The target was Darcynin from Micromonosporaceae, or possibly one domain of it, with this sequence: MSDFEPAVTAFILLKTNRAWLELSVPERVAAFRESVLPAIEDKAKDVRWRYYDTEFYTARVTDIWVWEARDHDAFQLVIEALRETPFWDHYFEVVEILVGVENGYAKHYGADLPMTVNA

Its binding site spanned helices and strands that presented aromatic and aliphatic side chains alongside several arginines.

The starting binder was a 124-residue nanobody (VHH): QVQLVESGGGLVQTGDSLRLSCAASGRTSILSVMGWFRQAPGKERELVAAIEVRSGITYYADFAKGRFTISRDNAKNMLYLRMSSLKPEDTAVYYCAASVPIPGVNPLKDYLYWGQGTQVTVSS

Predicted complex (target, then binder):
């Protein structure tokens, strides 16, 4: 698979709307193929996502859409593109976006580690 | 854009082994599941085996269990199907397929990208 080190991870907290629930599975696949894939394919080349169903664990949200981006520019372009699709506040309510960097402390101070791994 | 290209098909005899390969190119970082399907003349296309790209968990149709092995080389973006103990009923066009994560859609059932297929013919 594409092996980029993500600089940014976004957790987009979603709640399913009636508009999505009314689609059949083939219609959901078509909606994604026709809106999300074109939007991100042209604007962000170094992204990937995962999807987590959460409706059985919490009432606040139904889904978490996790995006990893190679850099902040790729992240911004993806978010800008996603906001233009029906997935943003039509099929799903965007409840919150949480953004972070993995192991930010280690990346900032990691070069100065007092121990070595040379055996 | 993800492109899938199968290879490794051909004519073999009953009992032979054969390895199919599928080269994935393009924006492969978005793939969730990759799988092999087959379609014999006059029959519906059916799942042979699938693998989750991230976790490596594999799934097999009943007819494939014990005879076929799906595997993936992440570094080369290659999907493989090793078929052993081949039978005439395994004769079909074999397709590589891939899915992406879509909310509320089972990625093991609904594939967005398909190869052109490779013919496997098993003679008596």
């Amino acid at each position: 698979m594409s092996d980029f080190e993500p600089a940014v991870t976004a957790f987009i907290l979603l709640k399913t709307n009636r508009a999505w629930l009314e689609l059949s599975v083939p219609e959901r696949v078509a909606a994604f193929r026709e809106s999300v894939l074109p939007a991100i394919e042209d604007k962000a080349k170094d992204v990937r996502w995962r999807y987590y169903d959460t409706e059985f664990y919490t009432a606040r949200v139904t889904d978490i859409w996790v995006w990893e981006a190679r850099d902040h520019d790729a992240f911004q372009l993806v978010i800008e593109a996603l906001r233009e699709t029906p997935f943003w506040d039509h099929y799903f309510e965007v409840v919150e976006i949480l953004v972070g960097v993995e192991n930010g402390y280690a990346k900032h101070y990691g070069a100065d580690l007092p121990m070595t791994v040379n055996a | 854009q993800v492109q899938l290209v199968e290879s490794g098909g051909g004519l073999v005899q009953t009992g032979d082994s054969l390895r199919l390969s599928c080269a994935a190119s393009g924006r492969t970082s978005i793939l969730s599941v990759m799988g092999w399907f087959r379609q014999a003349p006059g029959k519906e296309r059916e799942l042979v085996a699938a693998i989750e790209v991230r976790s490596g968990i594999t799934y097999y149709a009943d007819f494939a269990k014990g005879r076929f092995t799906i595997s993936r080389d992440n570094a080369k973006n290659m999907l493989y199907l090793r078929m052993s103990s081949l039978k005439p009923e395994d004769t079909a066009v074999y397709y590589c397929a891939a899915s992406v994560p879509i909310p509320g859609v089972n990625p093991l059932k609904d594939y967005l990208y398909w190869g052109q297929g490779t013919q496997v013919t098993v003679s008596s």

Residues are numbered sequentially along each chain, not by an antibody scheme. At the outset, the binder's CDR3 loop covered a hydrophobic patch including target Trp20, Val29, Phe32, Trp49 and Tyr51, while CDR1 lay along target residues Glu41 to Trp49 and CDR2 met target Arg50. All structures and outcomes described here were computed, and none was tested experimentally.

Trial 1 combined V53Y and L112D. Binder Val53, in CDR2, had no consistent partner, while Leu112, in CDR3, rested against target Val29 and Arg33. The variant was predicted to bind far less tightly than the starting design, which remained the reference, the best design so far. No reliable pose emerged. A carboxylate may be costly beside a nonpolar valine, even with an arginine nearby, but the tyrosine could also have been responsible.

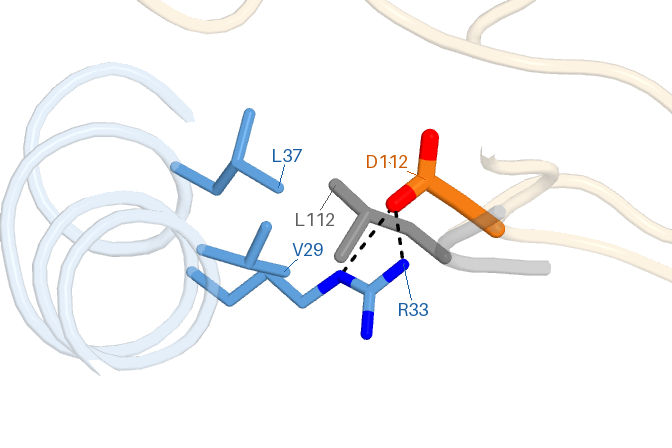
L112D beside target Val29, Arg33 and Leu37, with the old side chain gray, the new one orange and target residues blue. Here and below, any dashes link polar atoms that lie close in one sampled model; the discussion ignores those that don't recur across predictions.

Trial 2 made the single swap L112Q, putting a neutral amide where leucine had met target Val29 and Arg33. The computed verdict was a loss. Again the binder could not be placed with confidence, so the explanation that glutamine supplied too little nonpolar surface remained tentative.

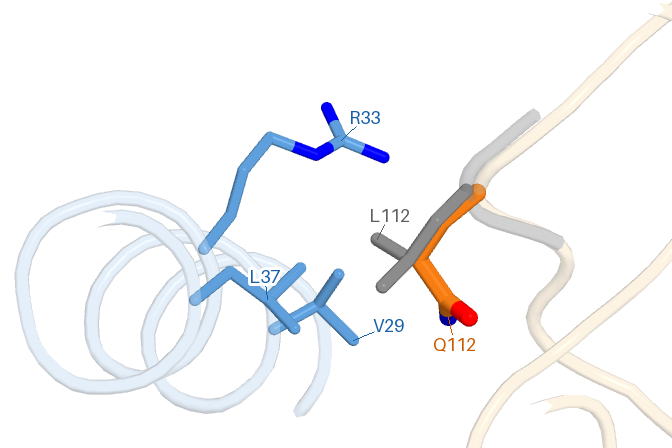
L112Q with target Val29, Arg33 and Leu37.

Trial 3 paired V53L with D110N. Binder Val53 lacked a steady contact, and Asp110, in CDR3, lay against target Val29. Together the swaps strengthened predicted binding, and the variant became the reference. Leu53 reached target Met1, as did binder Met34, Asn74 and Asn77, while Asn110 stayed on target Val29. Engaging the target's N-terminus may have helped, as may removing a charge beside a hydrophobic residue; neither swap was tested alone.

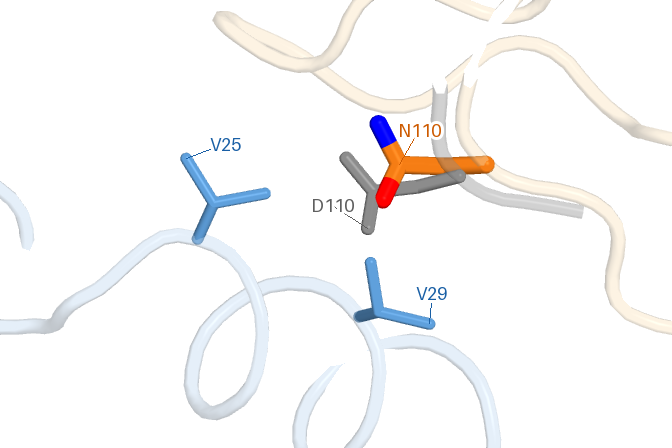
D110N with target Val25 and Val29.

Trial 4 introduced Y113W in CDR3, where the tyrosine only grazed target Leu37. In short, better binding was predicted, and the swap joined V53L and D110N in the reference. Trp113 now packed against Leu37, probably because the larger indole ring bridged a gap that tyrosine had left open.

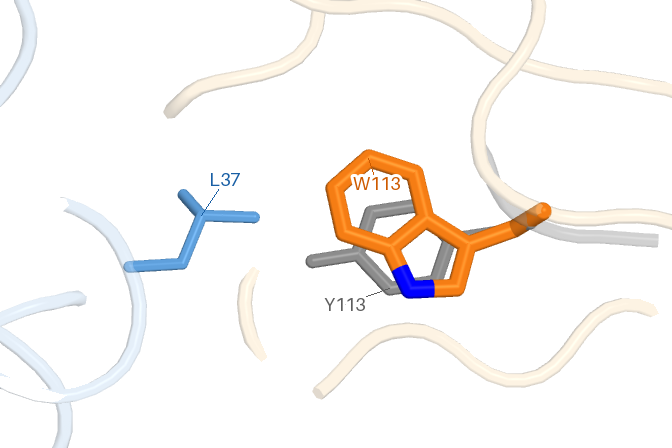
Y113W with target Leu37.

Trial 5 enlarged two CDR3 residues with V105L and L112W. Val105 had touched target Arg28 and Val29; Leu112 had touched target Val29 and Arg33, its backbone hydrogen-bonding to the latter. The binder's modelled hold was much weaker. Leu105 met target Val25 and Arg28, Trp112 spread over target Val29, Phe32, Arg33 and Leu37, and binder Asn110 lost Val29. The added bulk may have disturbed the loop's fit despite the new contacts, though neither swap could be singled out.

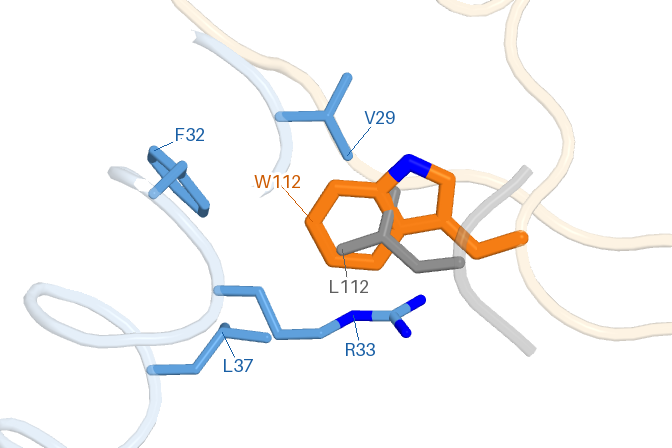
L112W with target Val29, Phe32, Arg33 and Leu37.

Trial 6 tested L112S, replacing the leucine on target Val29 and Arg33 with a small polar residue. The complex was predicted to be less tight than with the reference. Ser112 kept no stable contact, which suggested that it was too short and polar to replace leucine against this helix.

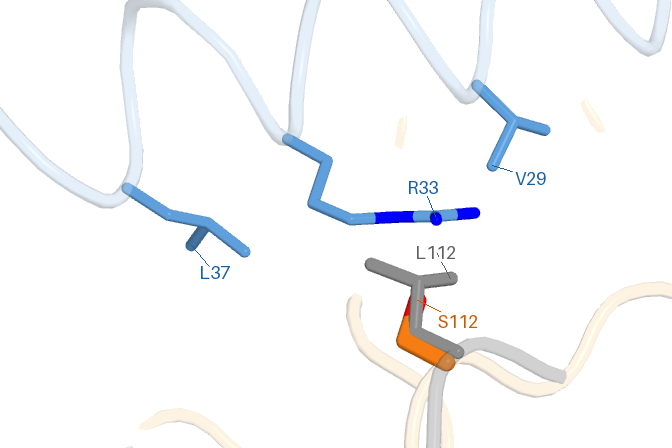
L112S with target Val29, Arg33 and Leu37.

Trial 7 made R54Y in CDR2, where binder Arg54 lay against target Arg50 despite their like charges. The computed verdict was neutral, and the reference kept arginine. Tyr54 contacted target Ser2 and Arg50 without the charge repulsion. These contacts did not explain why no benefit followed.

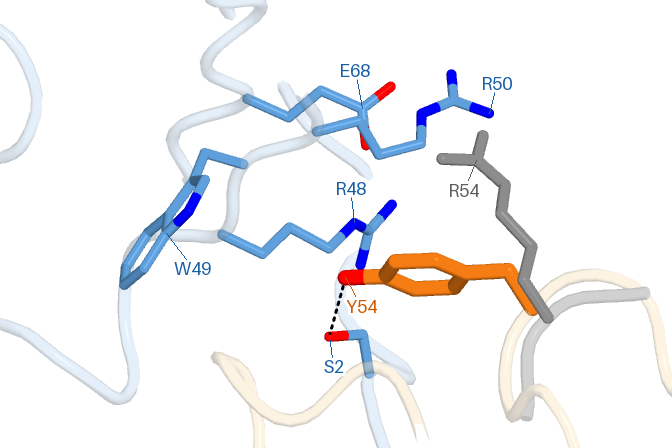
R54Y with target Ser2, Arg48, Trp49, Arg50 and Glu68.

Trial 8 combined S29G in CDR1 with G104V in CDR3. Ser29 had hydrogen-bonded to the backbone of target Ala44 and Val47, while Gly104 had brushed target Arg28 and Tyr51. The pair greatly weakened predicted binding. Gly29 retained only glancing contacts, whereas Val104 touched target Trp20 and made a backbone hydrogen bond to target Arg28. Losing the serine hydroxyl was a plausible cause, as was restricting a loop position that may need glycine's flexibility.

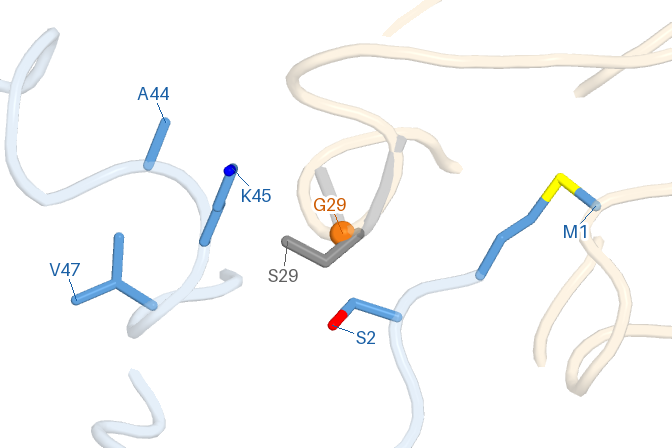
S29G with target Met1, Ser2, Ala44, Lys45 and Val47.

Trial 9 paired L53T with I102V. Binder Leu53 had rested on target Met1; Ile102, in CDR3, had sat among target Trp20, Val29 and Phe32, its backbone bonded to target Tyr51. In brief, much worse binding was expected. Thr53 lost Met1, and binder Met34 and Asn74 no longer packed there. Val102 kept Trp20 and Phe32 and met target Arg28, but lost Val29 and the Tyr51 bond. Reduced hydrophobic bulk at either site could have accounted for the result.

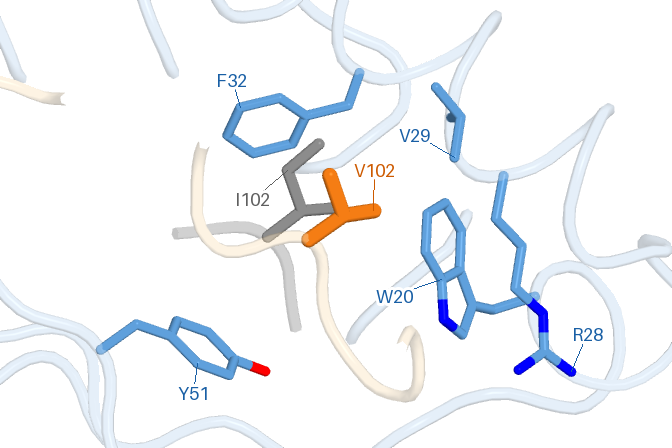
I102V with target Trp20, Arg28, Val29, Phe32 and Tyr51.

Trial 10 introduced L31R and R54K. Binder Leu31, in CDR1, had scarcely reached target Met1, and Arg54 had lain against target Arg50. The variant's predicted hold was far weaker. Arg31 remained marginal, Lys54 kept the repulsion from Arg50 without the packing, and binder Met34 lost Met1, although binder Arg27 gained a salt bridge to target Glu41. Lost packing or extra positive charge near an arginine-bearing strand may have outweighed that bridge.

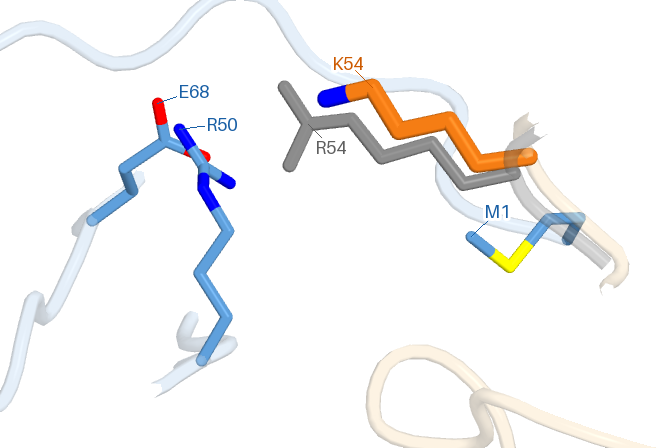
R54K with target Met1, Arg50 and Glu68.

Trial 11 made P101F and Y111D in CDR3. Pro101 had lain along target Trp49, Arg50 and Tyr51, with a backbone hydrogen bond to Trp49, while Tyr111 had skimmed target Arg33. The modelled complex was far less tight than with the reference. Phe101 preserved the hydrogen bond but no longer packed against Trp49, and Asp111 had no lasting contact. Proline's compact, rigid ring may suit this strand, although Tyr111 might also have supported the loop.

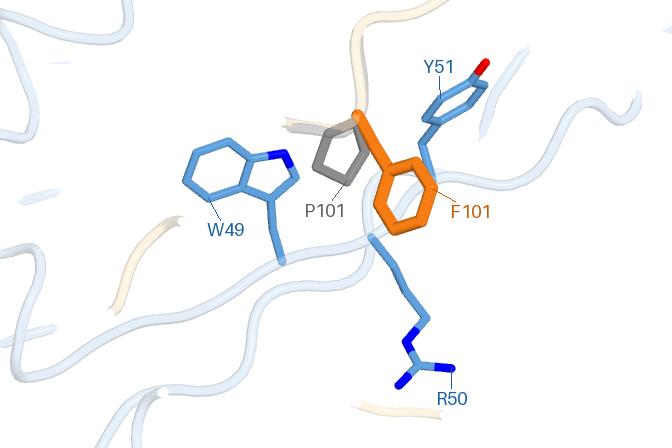
P101F with target Trp49, Arg50 and Tyr51.

Trial 12 tested L112A, trimming the leucine on target Val29 and Arg33 to a methyl group. The predicted verdict was a large loss. Ala112 kept only its backbone hydrogen bond to Arg33, and binder Ser29, Arg54 and Asn110 also lost contacts, though Asn110 and Trp113 found others. Leucine's side chain therefore seemed to help seat the binder. Why alanine fared worse than serine was uncertain, although these wider shifts may have contributed.

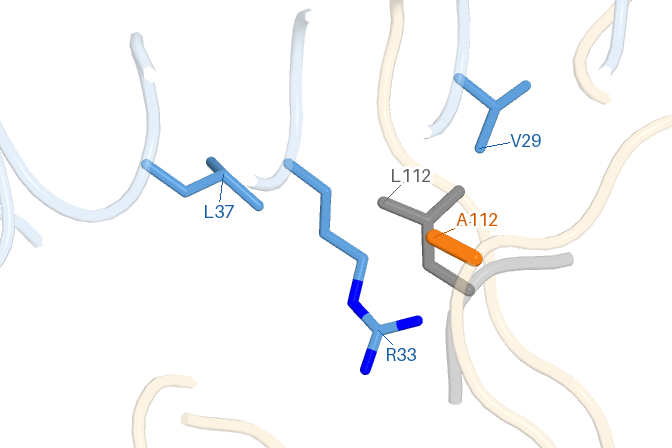
L112A with target Val29, Arg33 and Leu37.

Trial 13 made L112I, exchanging the same leucine on target Val29 and Arg33 for its isomer. The swap left predicted binding about as it was and was not carried forward. Ile112 packed against Arg33 alone. With the other variants here, this suggested that a medium-sized aliphatic side chain mattered more than the particular contact with Val29.

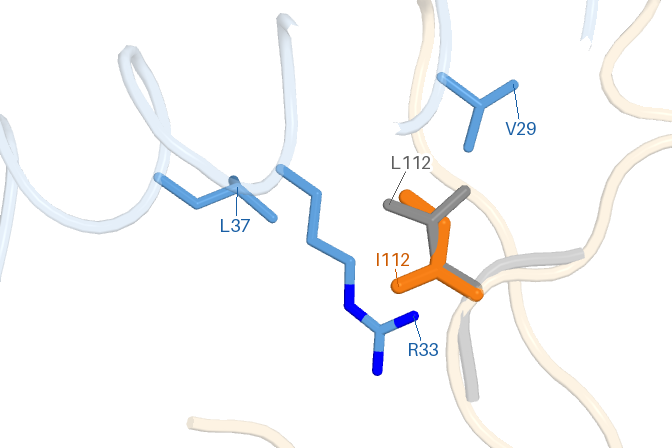
L112I with target Val29, Arg33 and Leu37.

Trial 14 changed adjacent CDR3 residues with P103V and G104A. Pro103 had touched target Phe92 and made a backbone hydrogen bond to target Trp20; Gly104 had lightly contacted target Arg28 and Tyr51. In short, the prediction was much worse binding. No dependable pose was obtained, so the new contacts were unknown. Proline and glycine often shape tight turns, and replacing them may have distorted this one.

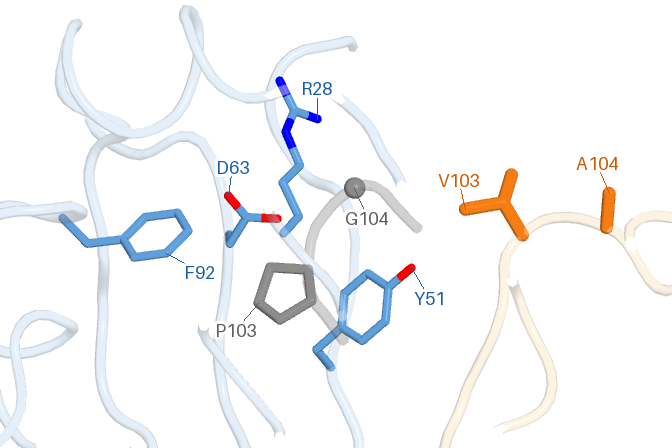
P103V and G104A, laid onto the earlier design's pose, with target Arg28, Tyr51, Asp63 and Phe92.

Trial 15 introduced R27A in CDR1. In the reference, Arg27 hydrogen-bonded to the backbone of target Leu37 and touched target Ala44. The binder's computed hold was stronger, and this variant became the reference. Ala27 kept the Ala44 contact, and binder Ile30 gained one with target Val47. Removing a long, flexible side chain may have let CDR1 settle against the strand, more than repaying the lost hydrogen bond.

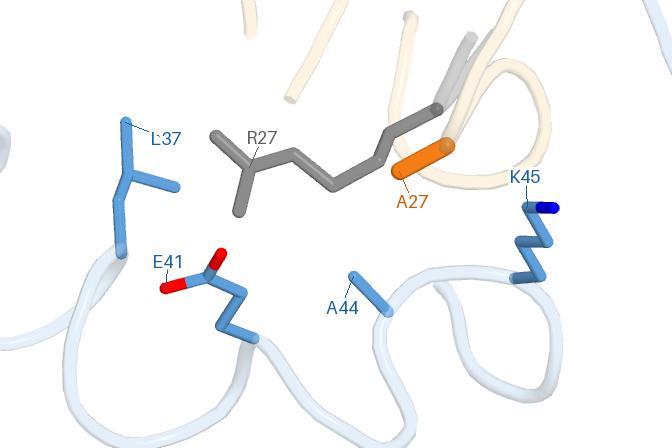
R27A with target Leu37, Glu41, Ala44 and Lys45.

Trial 16 made I30R in CDR1, where isoleucine lay against target Val47 and Trp49. The variant was predicted to bind less tightly than the reference. Arg30 kept Trp49 but traded Val47 for target Arg48, and binder Ser29 lost its hydrogen bond to target Ala44. A long cationic side chain probably suited this nonpolar spot less well and may have displaced its neighbour.

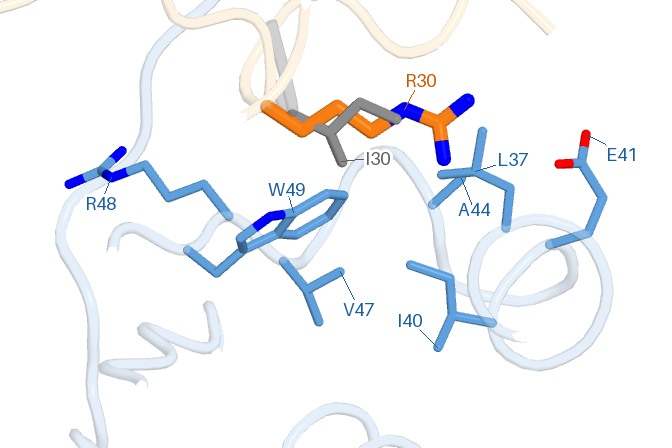
I30R with target Ala44, Val47, Arg48, Trp49 and nearby residues.

The best design overall came from trial 15 and carried R27A, V53L, D110N and Y113W. It was predicted to bind far better than the starting design, with a confidently modelled interface.

Its sequence was: QVQLVESGGGLVQTGDSLRLSCAASGATSILSVMGWFRQAPGKERELVAAIELRSGITYYADFAKGRFTISRDNAKNMLYLRMSSLKPEDTAVYYCAASVPIPGVNPLKNYLWWGQGTQVTVSS

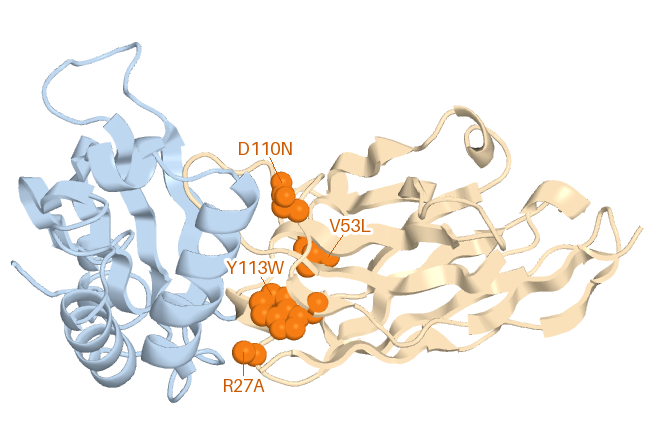
The whole final complex, with the target pale blue, the binder pale orange and side chains that differ from the start as orange spheres.

Overall, the predictions favored a binder whose CDR3 laid nonpolar side chains over target Trp20, Val29, Phe32, Trp49 and Tyr51. Binder Val100, Pro101, Ile102, Pro103, Gly104 and Val105 formed this core, although swaps there always came in pairs, leaving individual requirements unresolved. Along the adjoining target helix, the models preferred leucine or isoleucine at binder position 112 and tryptophan at 113. In CDR1 they favored a small alanine at 27 and a hydrophobic isoleucine at 30, with Ser29 hydrogen-bonding to the target backbone. Binder Leu53, on target Met1, and neutral Asn110, on target Val29, were favored as a pair, while position 54 accepted arginine or tyrosine. The predictions argued against small or polar residues at 112 and arginine at 30 and, less specifically, against paired swaps that added charge, resized the core's aliphatic side chains or replaced its prolines and glycine.